Mutational analysis of a nanobody against a Pam3 plug gp18 domain protein

The target is the cyanophage baseplate Pam3 plug gp18 domain-containing protein from Halobacteriales.

Target sequence: MTVETIPIPTEKAKRKEPIRLETTELDAWPGHRFEIRFDWNGQLDRWVLRLTHVETGREFVRAPACLMREYALDPYVTFVLFDPANQAERVTPENLGDGVELGVFPGPGGGS

Starting nanobody, numbered sequentially rather than by an antibody scheme: EVQLVESGGGLVQAGGSLRLSCVASGIIFHDNQTAWYRQPPGNERDWVATIFLGITKYADSVKGRFTVSRDNAKNTLYLQMNSLEPEDTATYYCWDKRNNIWGQGTLVTVSS

A model of the two together, with the target as the first chain:
Amino acid sequence: MTVETIPIPTEKAKRKEPIRLETTELDAWPGHRFEIRFDWNGQLDRWVLRLTHVETGREFVRAPACLMREYALDPYVTFVLFDPANQAERVTPENLGDGVELGVFPGPGGGS
Amino acid sequence: EVQLVESGGGLVQAGGSLRLSCVASGIIFHDNQTAWYRQPPGNERDWVATIFLGITKYADSVKGRFTVSRDNAKNTLYLQMNSLEPEDTATYYCWDKRNNIWGQGTLVTVSS
């Protein structure tokens, strides 16, 4: 079982460019991958996070990217944005991937 | 009453090791972000290491030498410090994000 952080391209984040990432295959959920998208919304001055199960195309999450909010993709995984040094008050273009990290950990169900 | 109590500090020669403990009462560490900070003499408090949902993160100055861990059954946070250097001399504090509380600190002195 793997608990890890997902690397985020800091230069794209600083330029407010769309970010698209995909998980590798997780030990707890073989054959399941998750697409992670960050899109900057300049009108709201925030990132919007979208999380999709690749194999089915199902979008589980479309929400503002907030620190310490658990984004559950039940039964598979939960994502969280956090600042280990606790210096950030919110997720910004300057800190996404650079101080603010995206963690992923297993959900309540294992193996389908 | 919520308390964090650090222990395990002391005087050690350079190259030595120490293990710090932080016992919590009145709160549960379980799924909370908890961290170690240190305050060198005459300086500000600096982040050292964080554990959150099984994810560990470290300041660059301590990577590879320090290991943070948590025993949830004992409600205790640990910091294993190896290959200690005089620059590691500081008062070490345990911190709990949920309640925003600090322990009293435990002094580590590393002599040449």

All structures and binding effects described here are model predictions, and experiments might show otherwise.

The first variant carries Phe52Leu and Lys57Phe in CDR2 and is predicted to be severely damaging relative to the starting design, the initial reference. In the reference, binder Phe52 rests against target Met68, Val80 and Phe82, while binder Lys57 hydrogen-bonds to target Thr5 and forms a salt bridge with Glu101. The variant cannot be placed reliably, so its contacts are unknown. A smaller hydrophobic surface at 52, the lost charge at 57, or both could be responsible.

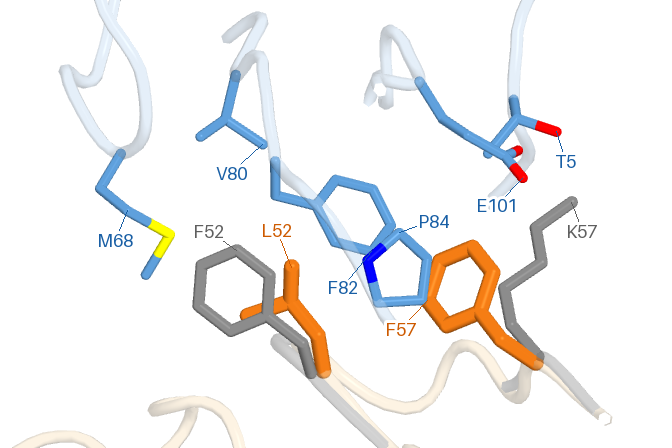
Lys57Phe and Phe52Leu laid onto the reference pose, with old side chains in gray, new ones in orange, and target residues including Thr5, Phe82 and Glu101 in blue. Only one of the repeated predictions is pictured each time, with dashes for its possible hydrogen bonds; the text follows the consensus of the predictions, so the two can differ.

Leu53Ile with Ile55Tyr, also in CDR2, is predicted to be damaging. Binder Leu53 originally touches target Phe105, and binder Ile55 sits against target Val3, Thr5 and Phe82. No dependable binding mode emerges for the variant, but a long ring ending in a hydroxyl may fit poorly where a compact aliphatic side chain lay.

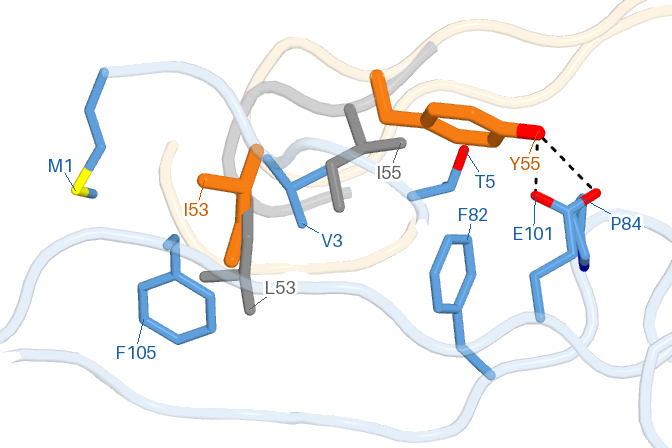
Ile55Tyr and Leu53Ile, shown with target Val3, Thr5, Phe82 and Phe105.

Combining Phe52Leu, Leu53Ser and Lys57Ser is predicted to be highly damaging. Serine offers little nonpolar surface to target Phe105 and no charge to target Glu101, while leucine replaces the binder's aromatic ring at 52. These losses plausibly add up, although the resulting complex is too uncertain to confirm it.

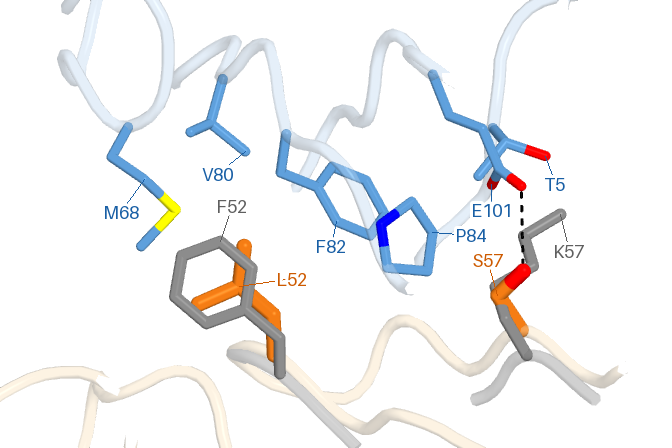
Phe52Leu and Lys57Ser with target Thr5, Met68, Phe82 and Glu101.

For Leu53Ala, Ile55Ala and Lys97Arg, the predicted effect is strongly damaging. In the reference, Lys97 of CDR3 lies against target Met68 and hydrogen-bonds to Asn86. Arginine keeps the charge but changes the geometry, and the alanines remove most of the side-chain surface facing target Val3, Phe82 and Phe105. With no trustworthy pose, lost hydrophobic contact remains an inference.

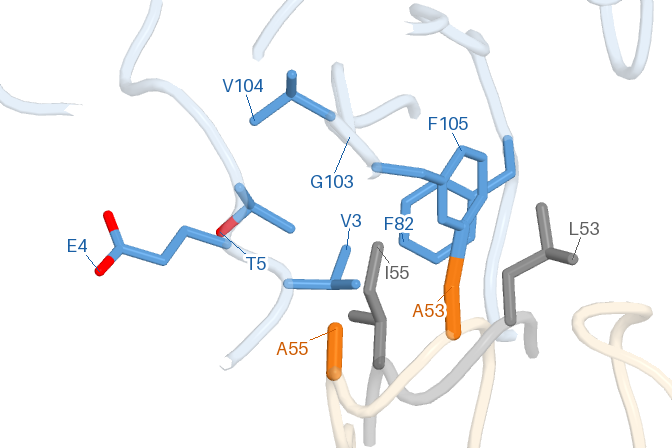
Ile55Ala and Leu53Ala, with target Val3, Thr5, Phe82 and Phe105.

Gly54Tyr, Trp95Gln and Lys97Tyr together are predicted to be very damaging. Binder Gly54 only grazes target Val3, whereas Trp95 and Lys97 in CDR3 both engage target Asn86. The variant's position on the target is unresolved. Tyrosine might crowd or strain CDR2 where glycine allowed flexibility, and the other mutations could disturb the fit around Asn86.

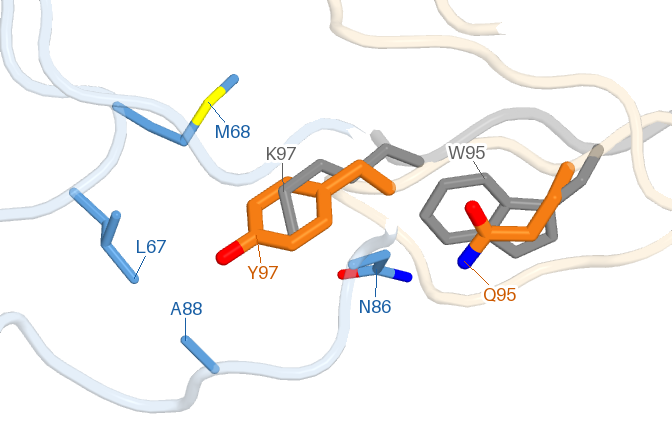
Lys97Tyr and Trp95Gln with target Leu67, Met68, Asn86 and Ala88.

The pair Thr50Ile and Ile55His is predicted to be severely damaging. Thr50 in CDR2 contacts target Pro84 and hydrogen-bonds to its backbone, a bond that an isoleucine side chain cannot make. Histidine would also bring a polar ring toward target Val3 and Phe82. Either change could explain why no reliable complex is obtained.

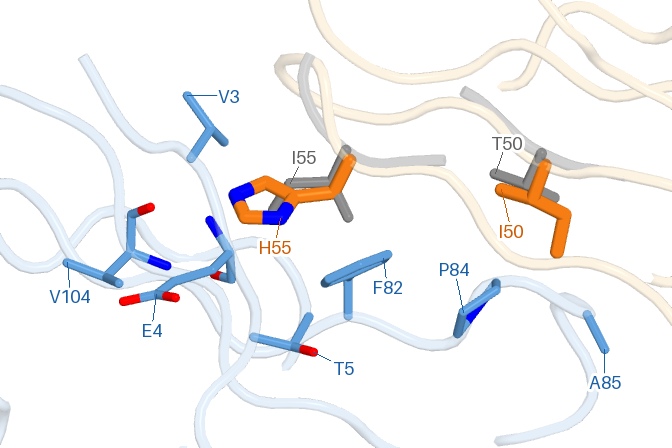
Ile55His and Thr50Ile laid onto the reference pose, with target Val3, Phe82 and Pro84.

Leu53Val with Asn99Tyr is predicted to be advantageous, and this variant becomes the reference. Binder Val53 keeps the contact with target Phe105, which binder Phe52 now reaches as well. The shorter side chain may allow the rings to approach each other. Position 99 in CDR3 has no persistent target contact before or after, but an indirect contribution cannot be excluded.

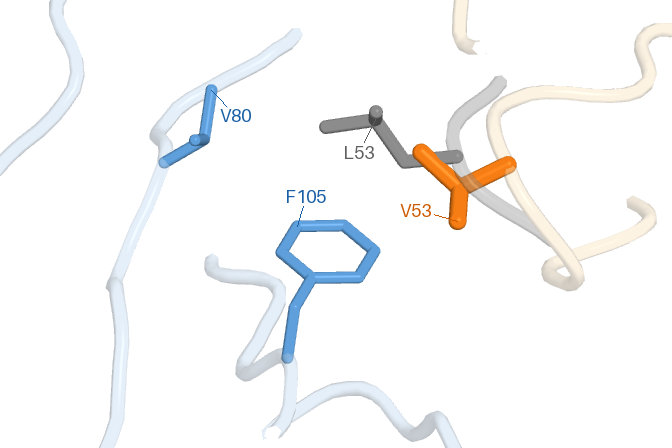
Leu53Val with target Val80 and Phe105.

On this background, Gly54Ser, Ile55Ser and Trp95Leu are predicted to be highly damaging. In the new reference, binder Ile55 reaches target Glu4 and Phe105 in addition to Val3, Thr5 and Phe82. Serine would probably leave much of this surface uncovered, and leucine offers target Asn86 a smaller face than tryptophan. The variant's own contacts cannot be assigned.

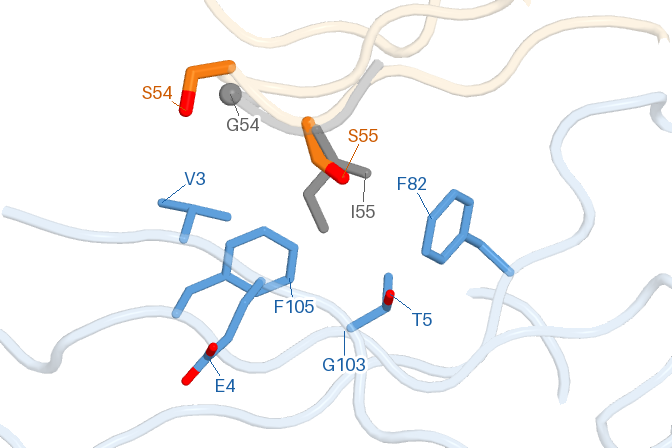
Ile55Ser and Gly54Ser superimposed on the reference pose, with target Val3, Glu4, Phe82 and Phe105.

A variant bearing Phe52Met, Val53Ile and Ile55Ala is predicted to be strongly damaging. All the replacements are nonpolar, yet no convincing pose results. Methionine lacks the flat ring that met target Phe82 and Phe105, and alanine lacks the reach of isoleucine, suggesting that shape and volume matter here alongside hydrophobicity.

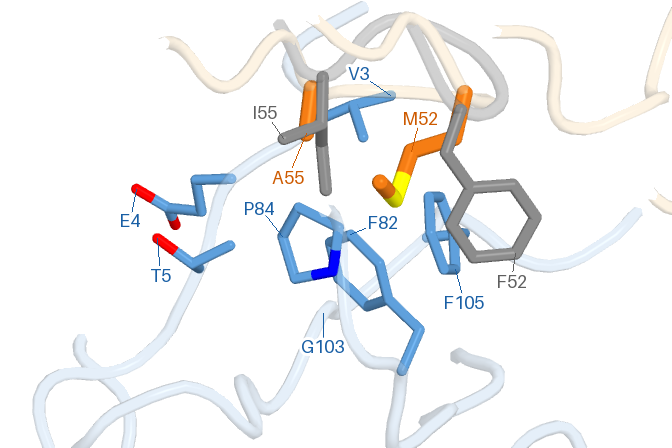
Ile55Ala and Phe52Met laid onto the reference pose, with target Val3, Phe82 and Phe105.

Introducing Lys57Arg, Trp95Leu and Lys97Leu has a severely damaging predicted effect. Arginine could in principle preserve the salt bridge to target Glu101, but the variant is placed too uncertainly to tell. The leucines remove both the indole ring and the side-chain amine from the CDR3 positions that meet target Asn86, so the result does not establish whether arginine alone would be tolerated.

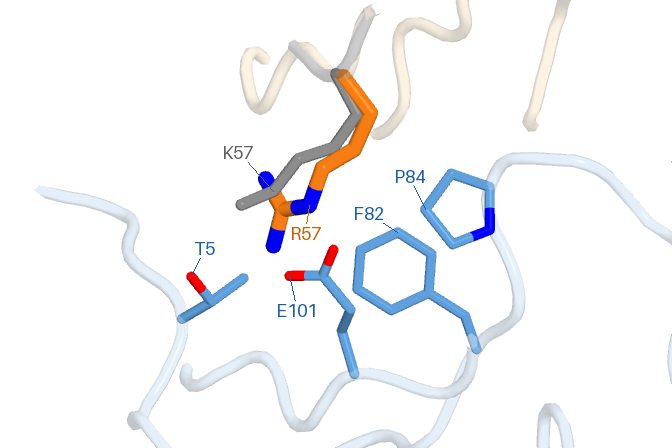
Lys57Arg superimposed on the reference pose, with target Thr5, Phe82, Pro84 and Glu101.

His30Glu, Gln33Met and Val53Arg together are predicted to be strongly advantageous, and all are carried into the reference. Binder Arg53 still lies against target Phe105 and adds a salt bridge with Glu70. Arginine seems suited to this site because its long stem can cover a ring while its charged tip reaches an acid. In CDR1, Met33 exchanges glutamine's hydrogen bonds to the backbone of target Asp83 and Pro84 for nonpolar contact with Met68, Phe82 and Pro84. Neither residue at binder position 30 engages the target steadily. The share of each mutation is unknown.

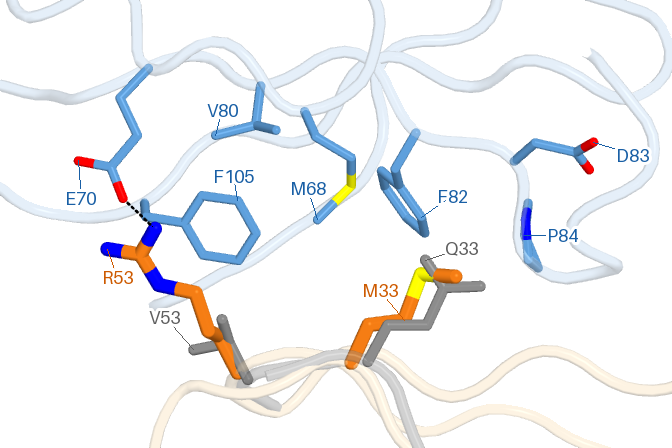
Gln33Met and Val53Arg with target Met68, Glu70, Phe82, Pro84 and Phe105.

Met33Leu, Phe52Ser and Arg53Leu are jointly predicted to be very damaging. Leucine at 53 cannot pair with target Glu70, and serine at 52 withdraws the ring from target Met68, Val80, Phe82 and Phe105. Either loss might suffice, and without a credible pose the subtler change at 33 cannot be judged.

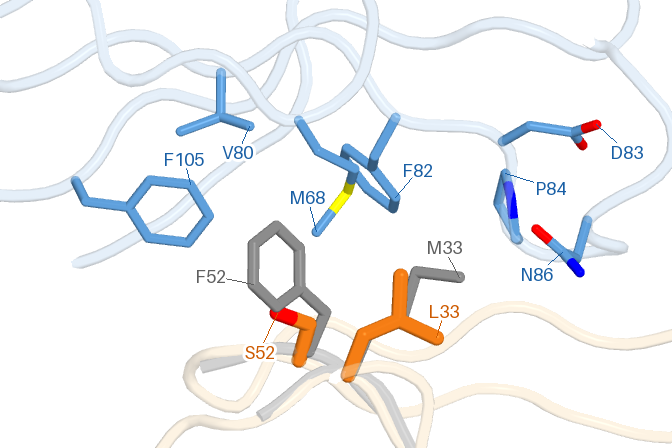
Met33Leu and Phe52Ser laid onto the reference pose, with target Met68, Val80, Phe82 and Phe105.

The combination of Thr50Met, Phe52Leu and Lys97Thr is predicted to be highly damaging. Methionine has no hydroxyl for the backbone of target Pro84, leucine offers the hydrophobic patch less surface, and threonine may be too short to reach target Asn86. These explanations rest on the reference, since the variant's orientation is doubtful.

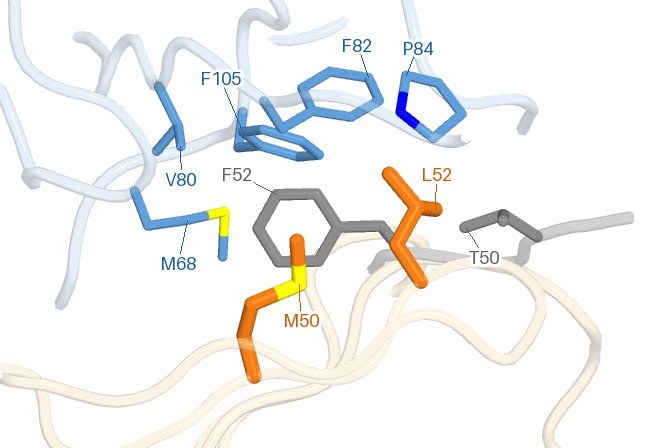
Phe52Leu and Thr50Met with target Met68, Phe82, Pro84 and Phe105.

With Phe52Val and Lys57Tyr, the predicted effect is severely damaging. As in the first variant, an aliphatic residue replaces the ring facing target Phe82 and an uncharged aromatic replaces the partner of target Glu101. No well-defined complex results, which is consistent with a need for the ring, the charge or both.

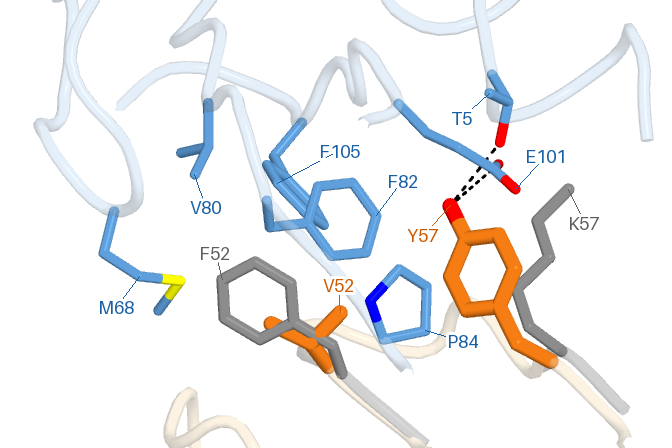
Lys57Tyr and Phe52Val with target Thr5, Val80, Phe82 and Glu101.

Met33Tyr paired with Lys57His is predicted to be strongly damaging. A rigid tyrosine may not fit where flexible methionine meets target Met68, Phe82 and Pro84. Histidine, shorter than lysine and mostly neutral, is probably a poorer partner for target Glu101. The new contacts themselves remain undetermined.

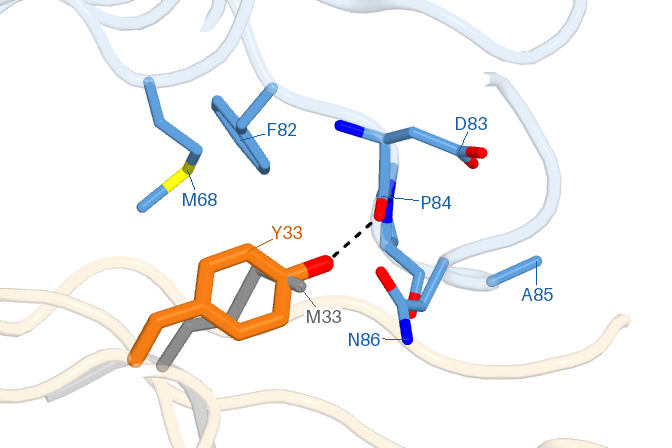
Met33Tyr with target Met68, Phe82, Asp83 and Pro84.

The CDR1 mutations Asp31Asn, Asn32Asp and Thr34Met are predicted to be advantageous and join the reference. None of these positions holds a lasting contact with the target before or after, and neighboring binder Met33 loses its contact with target Pro84. The contacts therefore do not explain the gain, though an effect on loop conformation is possible.

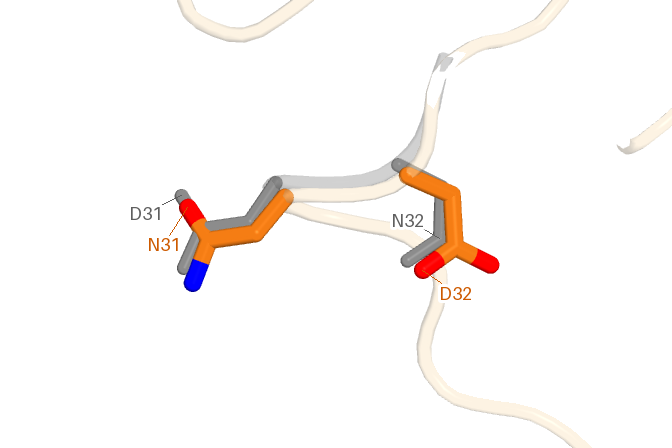
Asp31Asn and Asn32Asp, with no target residue close enough to be drawn.

Glu30Ala with Arg53Ile is predicted to be highly damaging. Binder Ile53 still touches target Phe105, but the salt bridge to Glu70 is gone. Elsewhere, binder Met33, Phe52 and Ile55 lose contact with target Phe82, Phe105 and Glu4, respectively. Since position 30 has no regular target contact in either form, the loss of arginine is the likelier cause, though it is not tested alone.

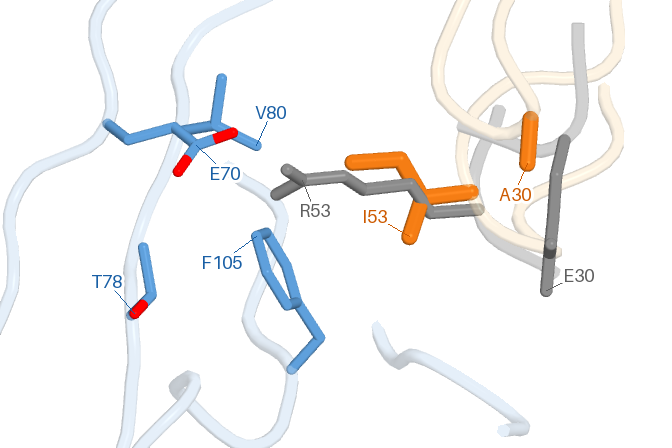
Arg53Ile and Glu30Ala with target Glu70, Thr78, Val80 and Phe105.

A variant with Met33Ser, Ile55Arg and Lys57His is predicted to be severely damaging. Serine is probably too small to replace methionine against target Met68 and Phe82, and histidine is unlikely to sustain the salt bridge to target Glu101. Arginine would place a long, charged side chain where isoleucine covers target Val3, Phe82 and Phe105. The variant has no dependable pose in which to check these possibilities.

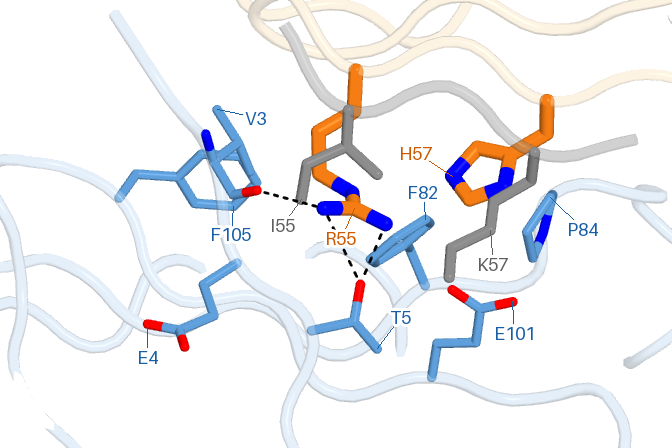
Ile55Arg and Lys57His with target Val3, Thr5, Phe82, Glu101 and Phe105.

When Arg53Ile is combined with Lys57Ser, the result is predicted to be very damaging. Binder Ile53 contacts target Val3 and Phe105, and binder Ser57 touches target Pro84 and hydrogen-bonds to Glu101, but the salt bridges and the bond to target Thr5 disappear. Binder Met33, Phe52 and Ile55 lose the same contacts as in the earlier Arg53Ile variant, suggesting that Arg53 helps seat these residues.

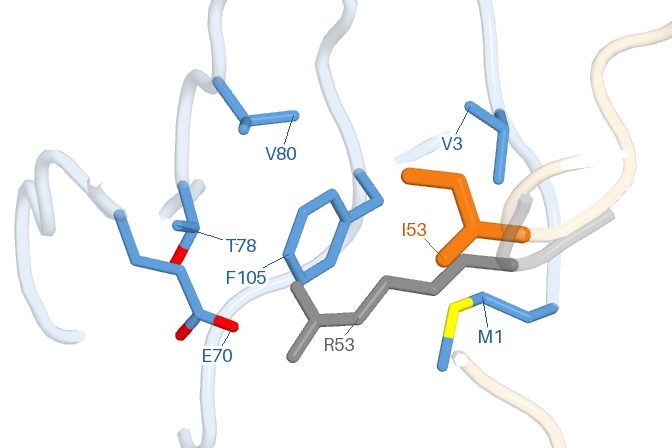
Arg53Ile with target Val3, Glu70, Val80 and Phe105.

The best design overall, predicted to be strongly advantageous relative to the start, carries His30Glu, Asp31Asn, Asn32Asp, Gln33Met, Thr34Met, Leu53Arg and Asn99Tyr, and its interface is modelled with confidence.

Final nanobody: EVQLVESGGGLVQAGGSLRLSCVASGIIFENDMMAWYRQPPGNERDWVATIFRGITKYADSVKGRFTVSRDNAKNTLYLQMNSLEPEDTATYYCWDKRYNIWGQGTLVTVSS

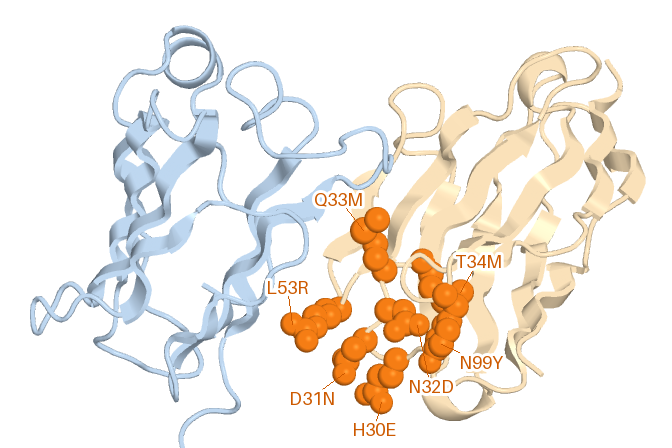
The whole final complex, with the target in pale blue, the binder in pale orange, and the side chains that differ from the start as orange spheres.

The predictions favor a binder that covers the hydrophobic patch formed by target Met68, Val80, Phe82 and Phe105 and pairs with the acids beside it. CDR2 carries most of this interface, with an aromatic ring at 52 and a branched aliphatic side chain at 55, supported by a flexible methionine at 33 in CDR1. Long, positively charged side chains are preferred at binder positions 53 and 57, where arginine reaches target Glu70 and lysine reaches target Glu101. Along the adjoining target loop, the favored design keeps the hydrogen bonds from binder Thr50 and framework Trp47 to the backbone of target Pro84, and from framework Tyr37 to that of target Ala85, while binder Trp95 and Lys97 meet target Asn86. The retained mutations at binder positions 30, 31, 32, 34 and 99 make no steady target contact, so any benefit from them is presumably indirect.

The predictions disfavor variants that remove the ring at binder position 52, put a small, polar or bulky residue at 55, give up the positive charge at 53 or 57, or replace Thr50, Trp95 or Lys97. Because every variant combines mutations, these preferences for single positions remain inferences. Taken together, they point to a closely fitted nonpolar center flanked by salt bridges, with the hydrogen bonds to the target loop left intact.